Target, a DUF4085 domain-containing protein from Bacillus: MLEWTVDYEKRMNDLEQAYIENYNSIKERLAQNVVQLHEYSLHDSVVKSVERRSEDTLIITLDCSGTFSEFDKLQVTFTGVTKCSIPENFEGAWWLCHEIDLAEDGFELGVLFDCPFREVTICAADVLLEKM

Starting binder, a 94-residue miniprotein: PPEYKSPEEIQKAKEALEEVLEEEEDEEVREALEDLLEVMEEAIENGVDEEALLAAIRKLVRKEPRASFKKGAPPPNVRQYRERINFFYDLIVN

The predicted pose of the binder on its target:
Amino acid sequence: MLEWTVDYEKRMNDLEQAYIENYNSIKERLAQNVVQLHEYSLHDSVVKSVERRSEDTLIITLDCSGTFSEFDKLQVTFTGVTKCSIPENFEGAWWLCHEIDLAEDGFELGVLFDCPFREVTICAADVLLEKM
Amino acid sequence: PPEYKSPEEIQKAKEALEEVLEEEEDEEVREALEDLLEVMEEAIENGVDEEALLAAIRKLVRKEPRASFKKGAPPPNVRQYRERINFFYDLIVN
């Protein structure tokens, strides 16, 4: 139909394939809980709280009741945190999607949120996932 | 502030999106496209309002992939979301 719609679809497919190839190349080097985090969609989960329990421990509690997941809440505890770009007063933000990459000190999680529209990066050694 | 495309260039992009709107059957996507088209029309007449432009683009990008989130479809990754936003943004901004 329109030339740019064909080009647009190709660019999206190429980006998806590149991400999948990279993730598959690093998946066996990731901690098991990090792989599990990757498997969760979390799309449309809402941030209920963000707690920096210590210099290297970050806890995000997500309300997942409006999603396709089997659980109503997910508590995500990052340990060995070396980078976190979450703004203050981030409750209410909508989790749109996330990516995981390997980092020297563990893993890098990139999350795109809406309300506010924001990319957040968290680098950590490991993660604990608790369904509620 | 960023440098914007000329009103003539924005008008051409608007006309292309109007063709997409004519073929789009999903009512939520149609609404998001109409909102973006209104922002583009105001940009042609009154100059670009970047906050309004980005809000309209985000609404469209959020609505467009919802059909692909049905059973068995993977969610878009962060790079896909970023590229989708950049694609529409680049129609108006250099």

The site has a helical side, where target Trp4, Tyr8, Met12 and Leu15 offer a largely nonpolar surface, and a strand region, where Leu96, Cys97 and Leu112 lie among the acidic Asp44, Glu99, Asp114 and Glu119. Target loops add His43 and Phe117. The binder's fourth helix makes most of the contacts, supported by its first and third. All structures and binding effects described here are computed, not measured. Each variant is compared with its parent, the best design up to that point.

The first variant changes arginine 58 to aspartate, arginine 82 to histidine and glutamate 83 to serine. Modelled with the target, it is seemingly a weaker binder. In the parent, Arg58 rests on target Phe117, while Arg82 and Glu83 form salt bridges with target Glu119 and Arg11. Losing these may matter, but the variant has no reliable pose and no single substitution can be blamed.

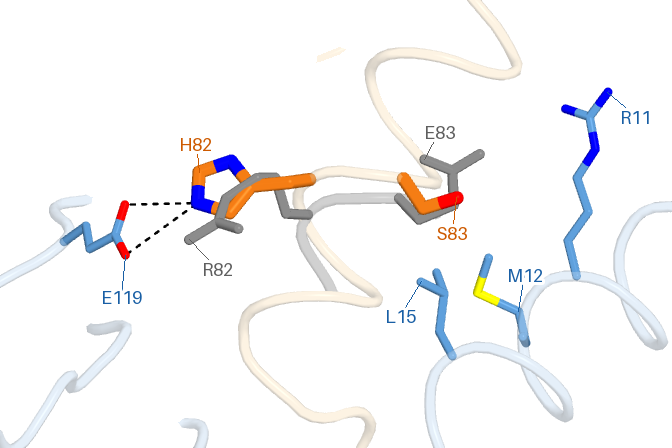
Glutamate 83 to serine and arginine 82 to histidine, with old side chains gray, new ones orange, and target Arg11, Met12, Leu15 and Glu119 blue. Here and below, any dashes link polar atoms that lie close in one sampled model; the discussion ignores those that don't recur across predictions.

Changing alanine 16 to lysine leaves predicted affinity matched to the parent. The longer side chain, on the first helix, lies against target Trp4, which alanine only grazes, but this brings no evident benefit.

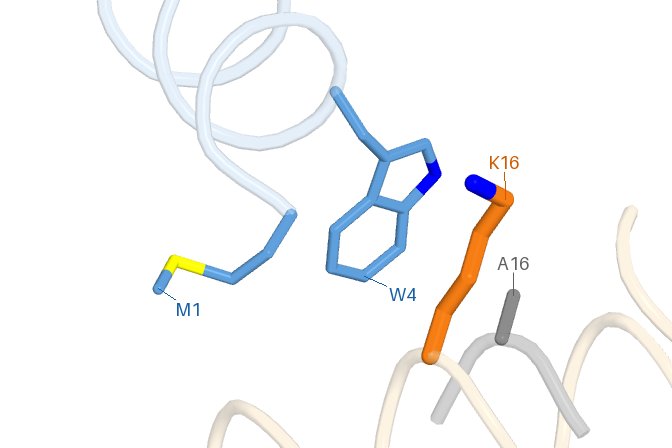
Alanine 16 to lysine, with target Met1 and Trp4.

The arginine 66 to lysine variant is expected to bind about as strongly as the parent. Arg66, on the third helix, only brushes target His43, and lysine finds no lasting partner, so there is apparently little to lose.

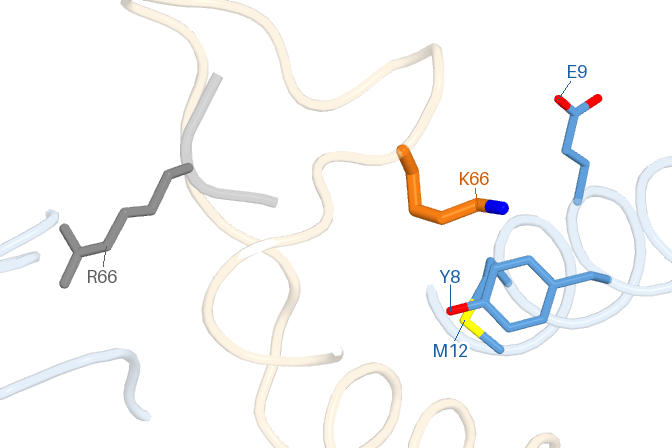
Arginine 66 to lysine, with the old binder overlaid on the new pose and target Tyr8, Glu9 and Met12.

The arginine 66 to leucine variant, as modelled, is seemingly no different as a binder. Leucine settles against target His43, but this nonpolar contact appears to add little.

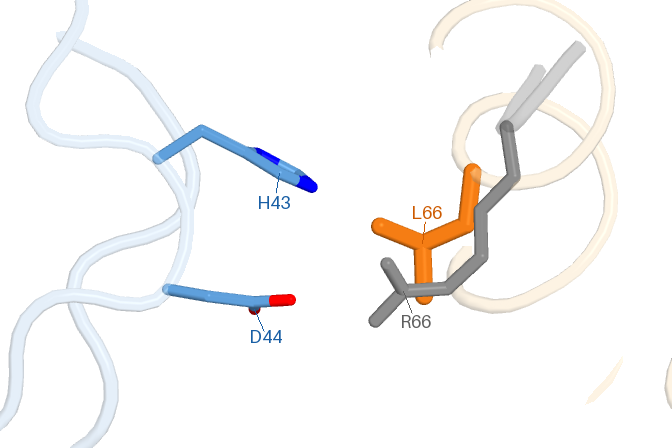
Arginine 66 to leucine, with target His43 and Asp44.

With leucine 17 to methionine, computed affinity stays level with the parent. Leu17 touches target Trp4 and methionine does not hold that contact, which suggests that this part of the first helix is dispensable for binding.

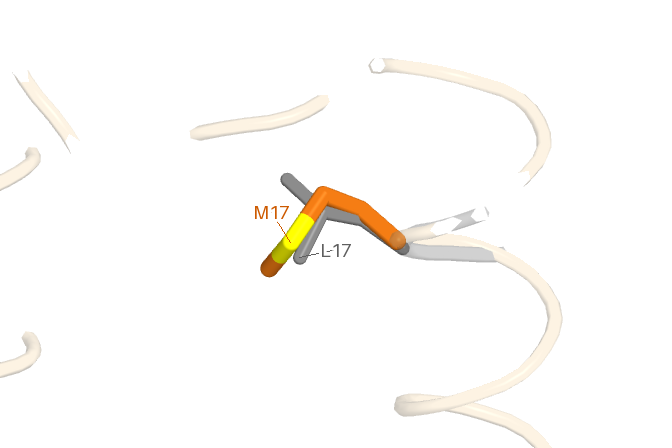
Leucine 17 to methionine, with the old binder overlaid on the new pose.

The phenylalanine 87 to glutamate variant is predicted to bind less strongly than the parent. Phe87, on the fourth helix, lies against target Trp4 and Tyr8. The variant cannot be placed with confidence, but a carboxylate is costly to remove from water and probably suits these rings poorly.

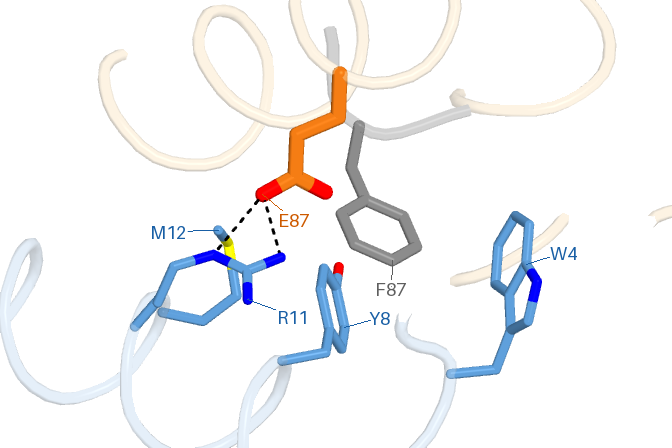
Phenylalanine 87 to glutamate, with target Trp4, Tyr8, Arg11 and Met12.

A variant combining valine 20 to glutamine, arginine 58 to valine and glutamate 83 to isoleucine is modelled as a weaker binder. The original residues meet target Trp4, Phe117 and the surface around Arg11, respectively. With three regions altered and no dependable pose, the cause remains open.

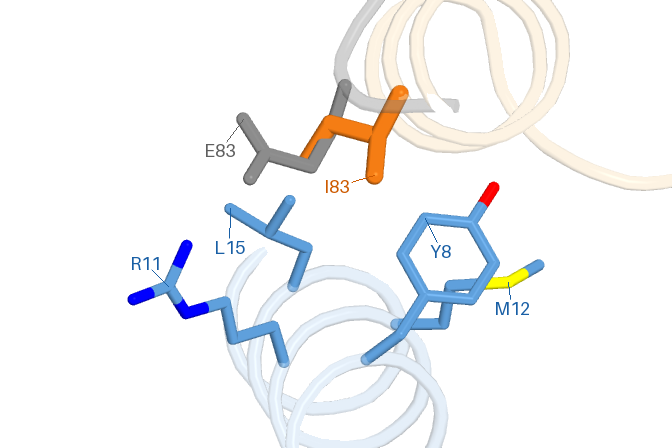
Glutamate 83 to isoleucine, with target Tyr8, Arg11, Met12 and Leu15.

Changing alanine 16 to glutamate gives a predicted affinity close to the parent's. The pose is uncertain, but tolerance of either charge fits a position on the margin, barely reaching target Leu2 and Trp4.

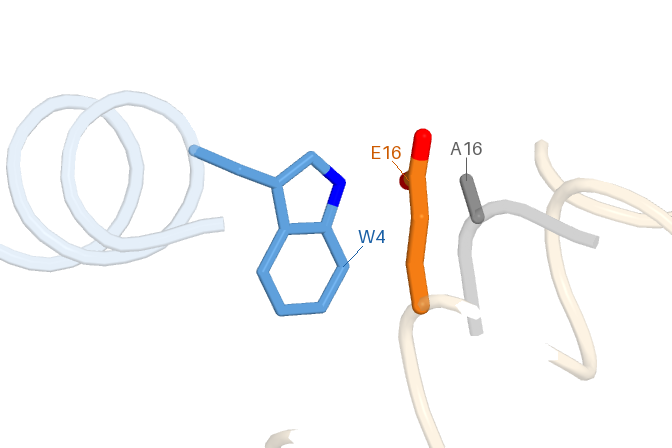
Alanine 16 to glutamate, with target Trp4.

The arginine 84 to isoleucine variant is expected to bind about as well as the parent, which is still the starting design. Both side chains contact target Tyr8 and Met12, so isoleucine can apparently stand in here for arginine's hydrocarbon stem.

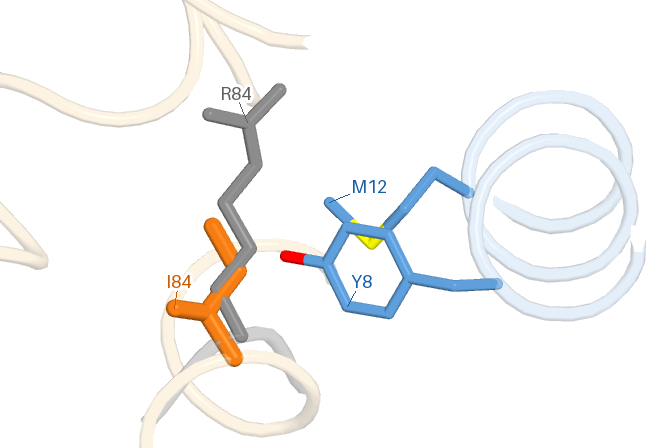
Arginine 84 to isoleucine, with target Tyr8 and Met12.

The glutamate 83 to leucine variant, modelled in the complex, is seemingly a far stronger binder. Leucine gives up the salt bridge to target Arg11 but packs against that residue, keeps target Met12 and Leu15, and adds Tyr8. This mostly nonpolar patch probably favors a hydrocarbon over a charge. The earlier isoleucine is no direct comparison, since it branches differently and came with other substitutions. The binder's third helix also gains hydrogen bonds to target His43 and Gly66. This variant becomes the parent.

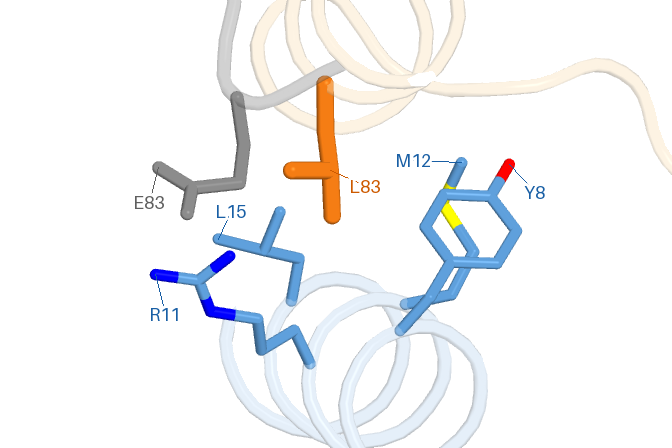
Glutamate 83 to leucine, with target Tyr8, Arg11, Met12 and Leu15.

With arginine 84 to leucine, predicted affinity falls far below the parent's. Packing against target Tyr8 and Met12 survives, but the hydrogen bond that Arg84 now makes to Tyr8 is lost, and binder Arg62 switches its salt bridge from target Asp44 to Asp114. The starting design lacks that hydrogen bond, which may explain why it tolerates isoleucine.

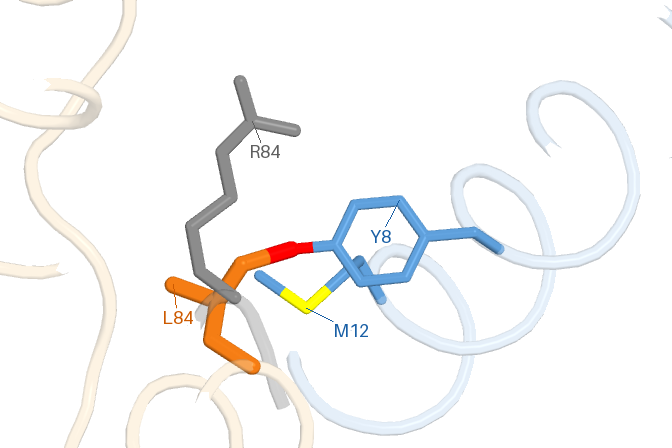
Arginine 84 to leucine, with target Tyr8 and Met12.

The glutamine 80 to lysine variant is computed to bind less strongly than the parent. Gln80, on the fourth helix, hydrogen-bonds to the backbone of target Met12 and touches Leu15. Lysine trades both for a salt bridge to target Glu16, apparently a poor exchange.

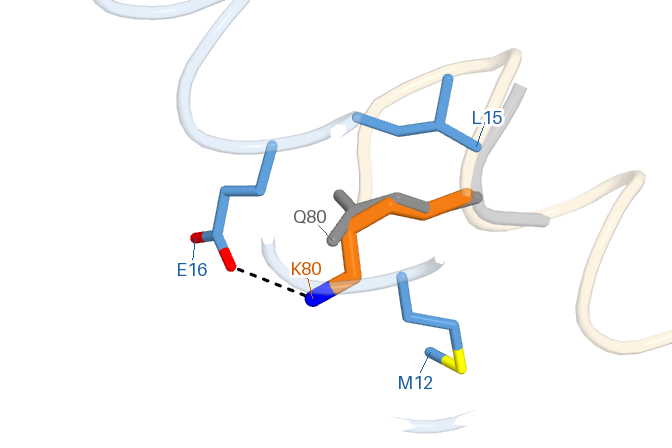
Glutamine 80 to lysine, with target Met12, Leu15 and Glu16.

The arginine 66 to valine variant is modelled as a much weaker binder. In this parent, Arg66 pairs with target Asp44, hydrogen-bonds to the backbone of target Gly66 and rests on Phe68. Valine, short and uncharged, scarcely reaches the surface. Lysine and leucine were probably tolerated because Arg66 is barely engaged in the starting design: a residue's value can depend on its background.

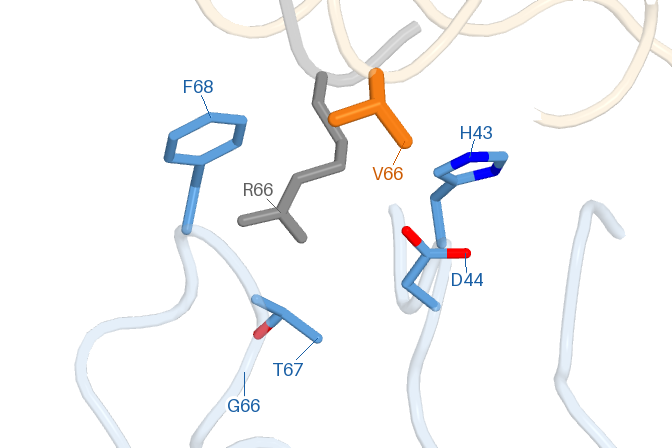
Arginine 66 to valine, with target His43, Asp44, Gly66 and Phe68.

Changing glutamine 80 to arginine lowers predicted affinity sharply. Like lysine, arginine pairs with target Glu16 but loses the Met12 backbone bond and the Leu15 contact. In both variants, binder Asn77 also loses its hydrogen bond to the backbone of target Leu15. Well-placed neutral bonds seem to outweigh a new charge pair here.

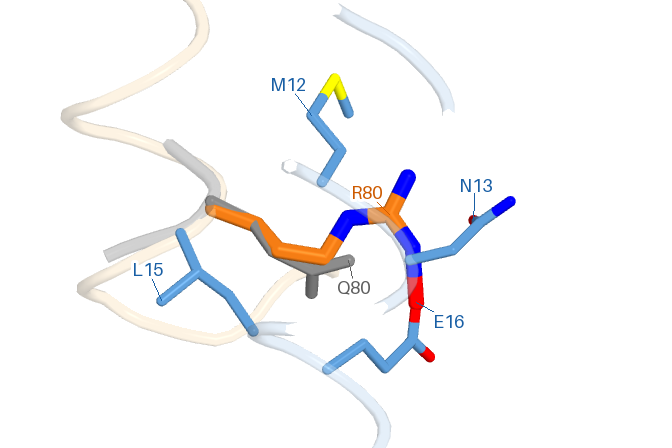
Glutamine 80 to arginine, with target Met12, Asn13, Leu15 and Glu16.

The proline 65 to threonine variant is predicted to bind far more strongly than the parent. Both residues lie against target His43, so their contacts do not explain the gain. Proline lacks a backbone amide hydrogen, and replacing it may let the third helix settle better. Thr65 is carried forward with Leu83.

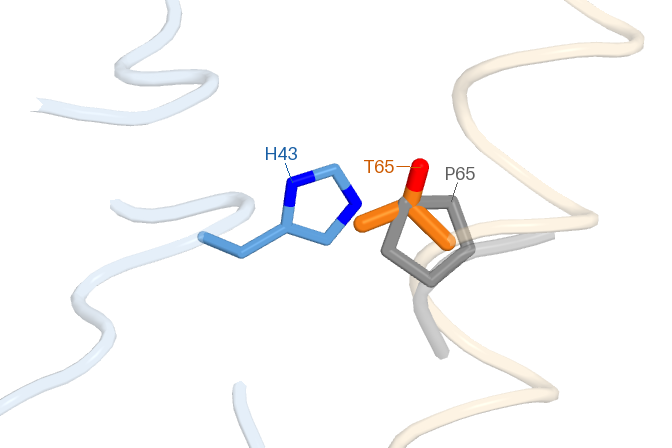
Proline 65 to threonine, with target His43.

A variant with arginine 58 to methionine, tyrosine 81 to glutamine and arginine 84 to tryptophan is, as modelled, a far weaker binder. Position 58 loses a salt bridge to target Asp114, position 81 its contact with target Leu96, and position 84 its hydrogen bond to target Tyr8. Any of these may contribute.

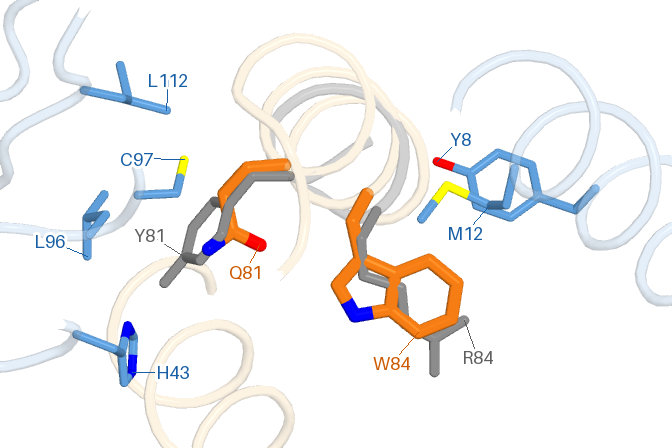
Tyrosine 81 to glutamine and arginine 84 to tryptophan, with target Tyr8, Leu96, Cys97 and Leu112.

With arginine 58 to phenylalanine, phenylalanine 87 to leucine and leucine 91 to aspartate, computed affinity drops steeply. Position 58 again loses its bridge to target Asp114, and neither Leu87 nor Asp91 keeps its predecessor's contact with target Trp4. Uncovering that ring may be costly, though the effects are not separated.

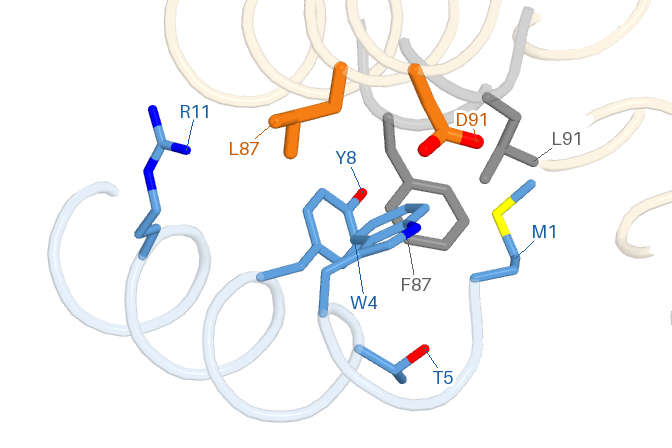
Phenylalanine 87 to leucine and leucine 91 to aspartate, with target Met1, Trp4 and Tyr8.

The variant combining tyrosine 81 to glutamine, leucine 83 to methionine and phenylalanine 87 to glutamine is expected to bind far less strongly than the parent. Gln81 keeps target Cys97 but loses Leu96 and Leu112, while the other two positions keep their partners. Putting polar amides in place of rings on nonpolar surfaces is a plausible cause, though no substitution is tested alone.

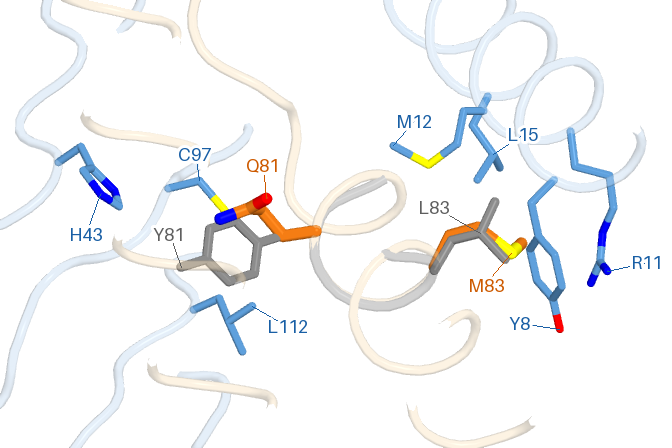
Leucine 83 to methionine and tyrosine 81 to glutamine, with target Tyr8, Met12, Leu15, Cys97 and Leu112.

A variant with phenylalanine 69 to leucine, phenylalanine 87 to methionine and phenylalanine 88 to tyrosine, modelled in the complex, is seemingly a stronger binder. Leu69 keeps target His43 and Phe68 but leaves Ser41, Met87 keeps target Trp4 and Tyr8 and adds Thr5, and Tyr88 only grazes Trp4. Binder Asp90 also gains a hydrogen bond to target Tyr8. Flexible, nonpolar methionine may fit this surface well, but the gain belongs to the three substitutions together, and all are kept.

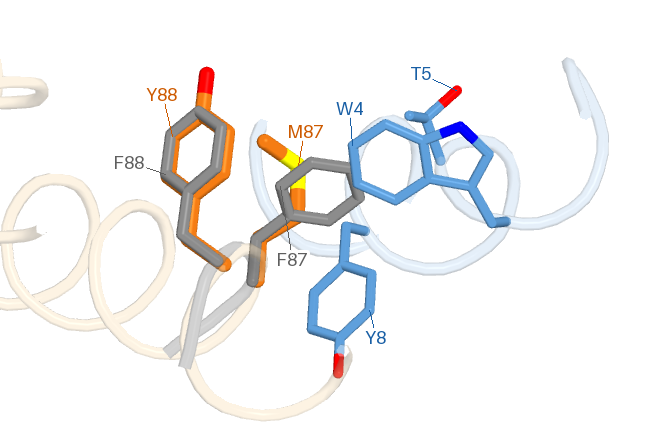
Phenylalanine 87 to methionine and phenylalanine 88 to tyrosine, with target Trp4, Thr5 and Tyr8.

The best design overall thus carries Thr65, Leu69, Leu83, Met87 and Tyr88. Its interface is modelled with confidence, and it is predicted to bind far more strongly than the starting design.

Final binder: PPEYKSPEEIQKAKEALEEVLEEEEDEEVREALEDLLEVMEEAIENGVDEEALLAAIRKLVRKETRASLKKGAPPPNVRQYRLRINMYYDLIVN

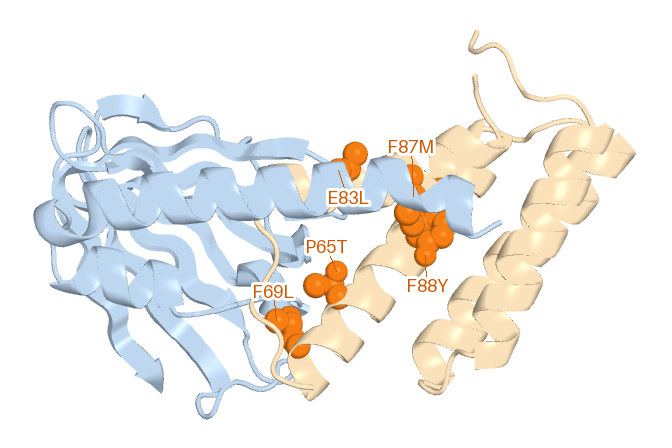
The final complex, with the target pale blue, the binder pale orange and side chains that differ from the start as orange spheres.

Against this target, the predictions favor a fourth helix that covers the nonpolar surfaces. It places leucine at 83 against target Tyr8, Met12 and Leu15, methionine or phenylalanine at 87 and leucine at 91 against target Trp4, and Val78 and Tyr81 on the strands. Around this core they favor specific polar partners: glutamine at 80 for the target Met12 backbone, and arginines at 58, 62, 66 and 82 for target Asp114, Asp44 and Glu119. Threonine is preferred to proline at 65, and arginine to leucine at 84. Support for positions 58, 81, 82 and 91 comes from combined substitutions, and for 62 and 78 from contacts alone. The predictions disfavor glutamate at 83 or 87, a positive charge at 80, and a short nonpolar residue at 66 once arginine there is engaged.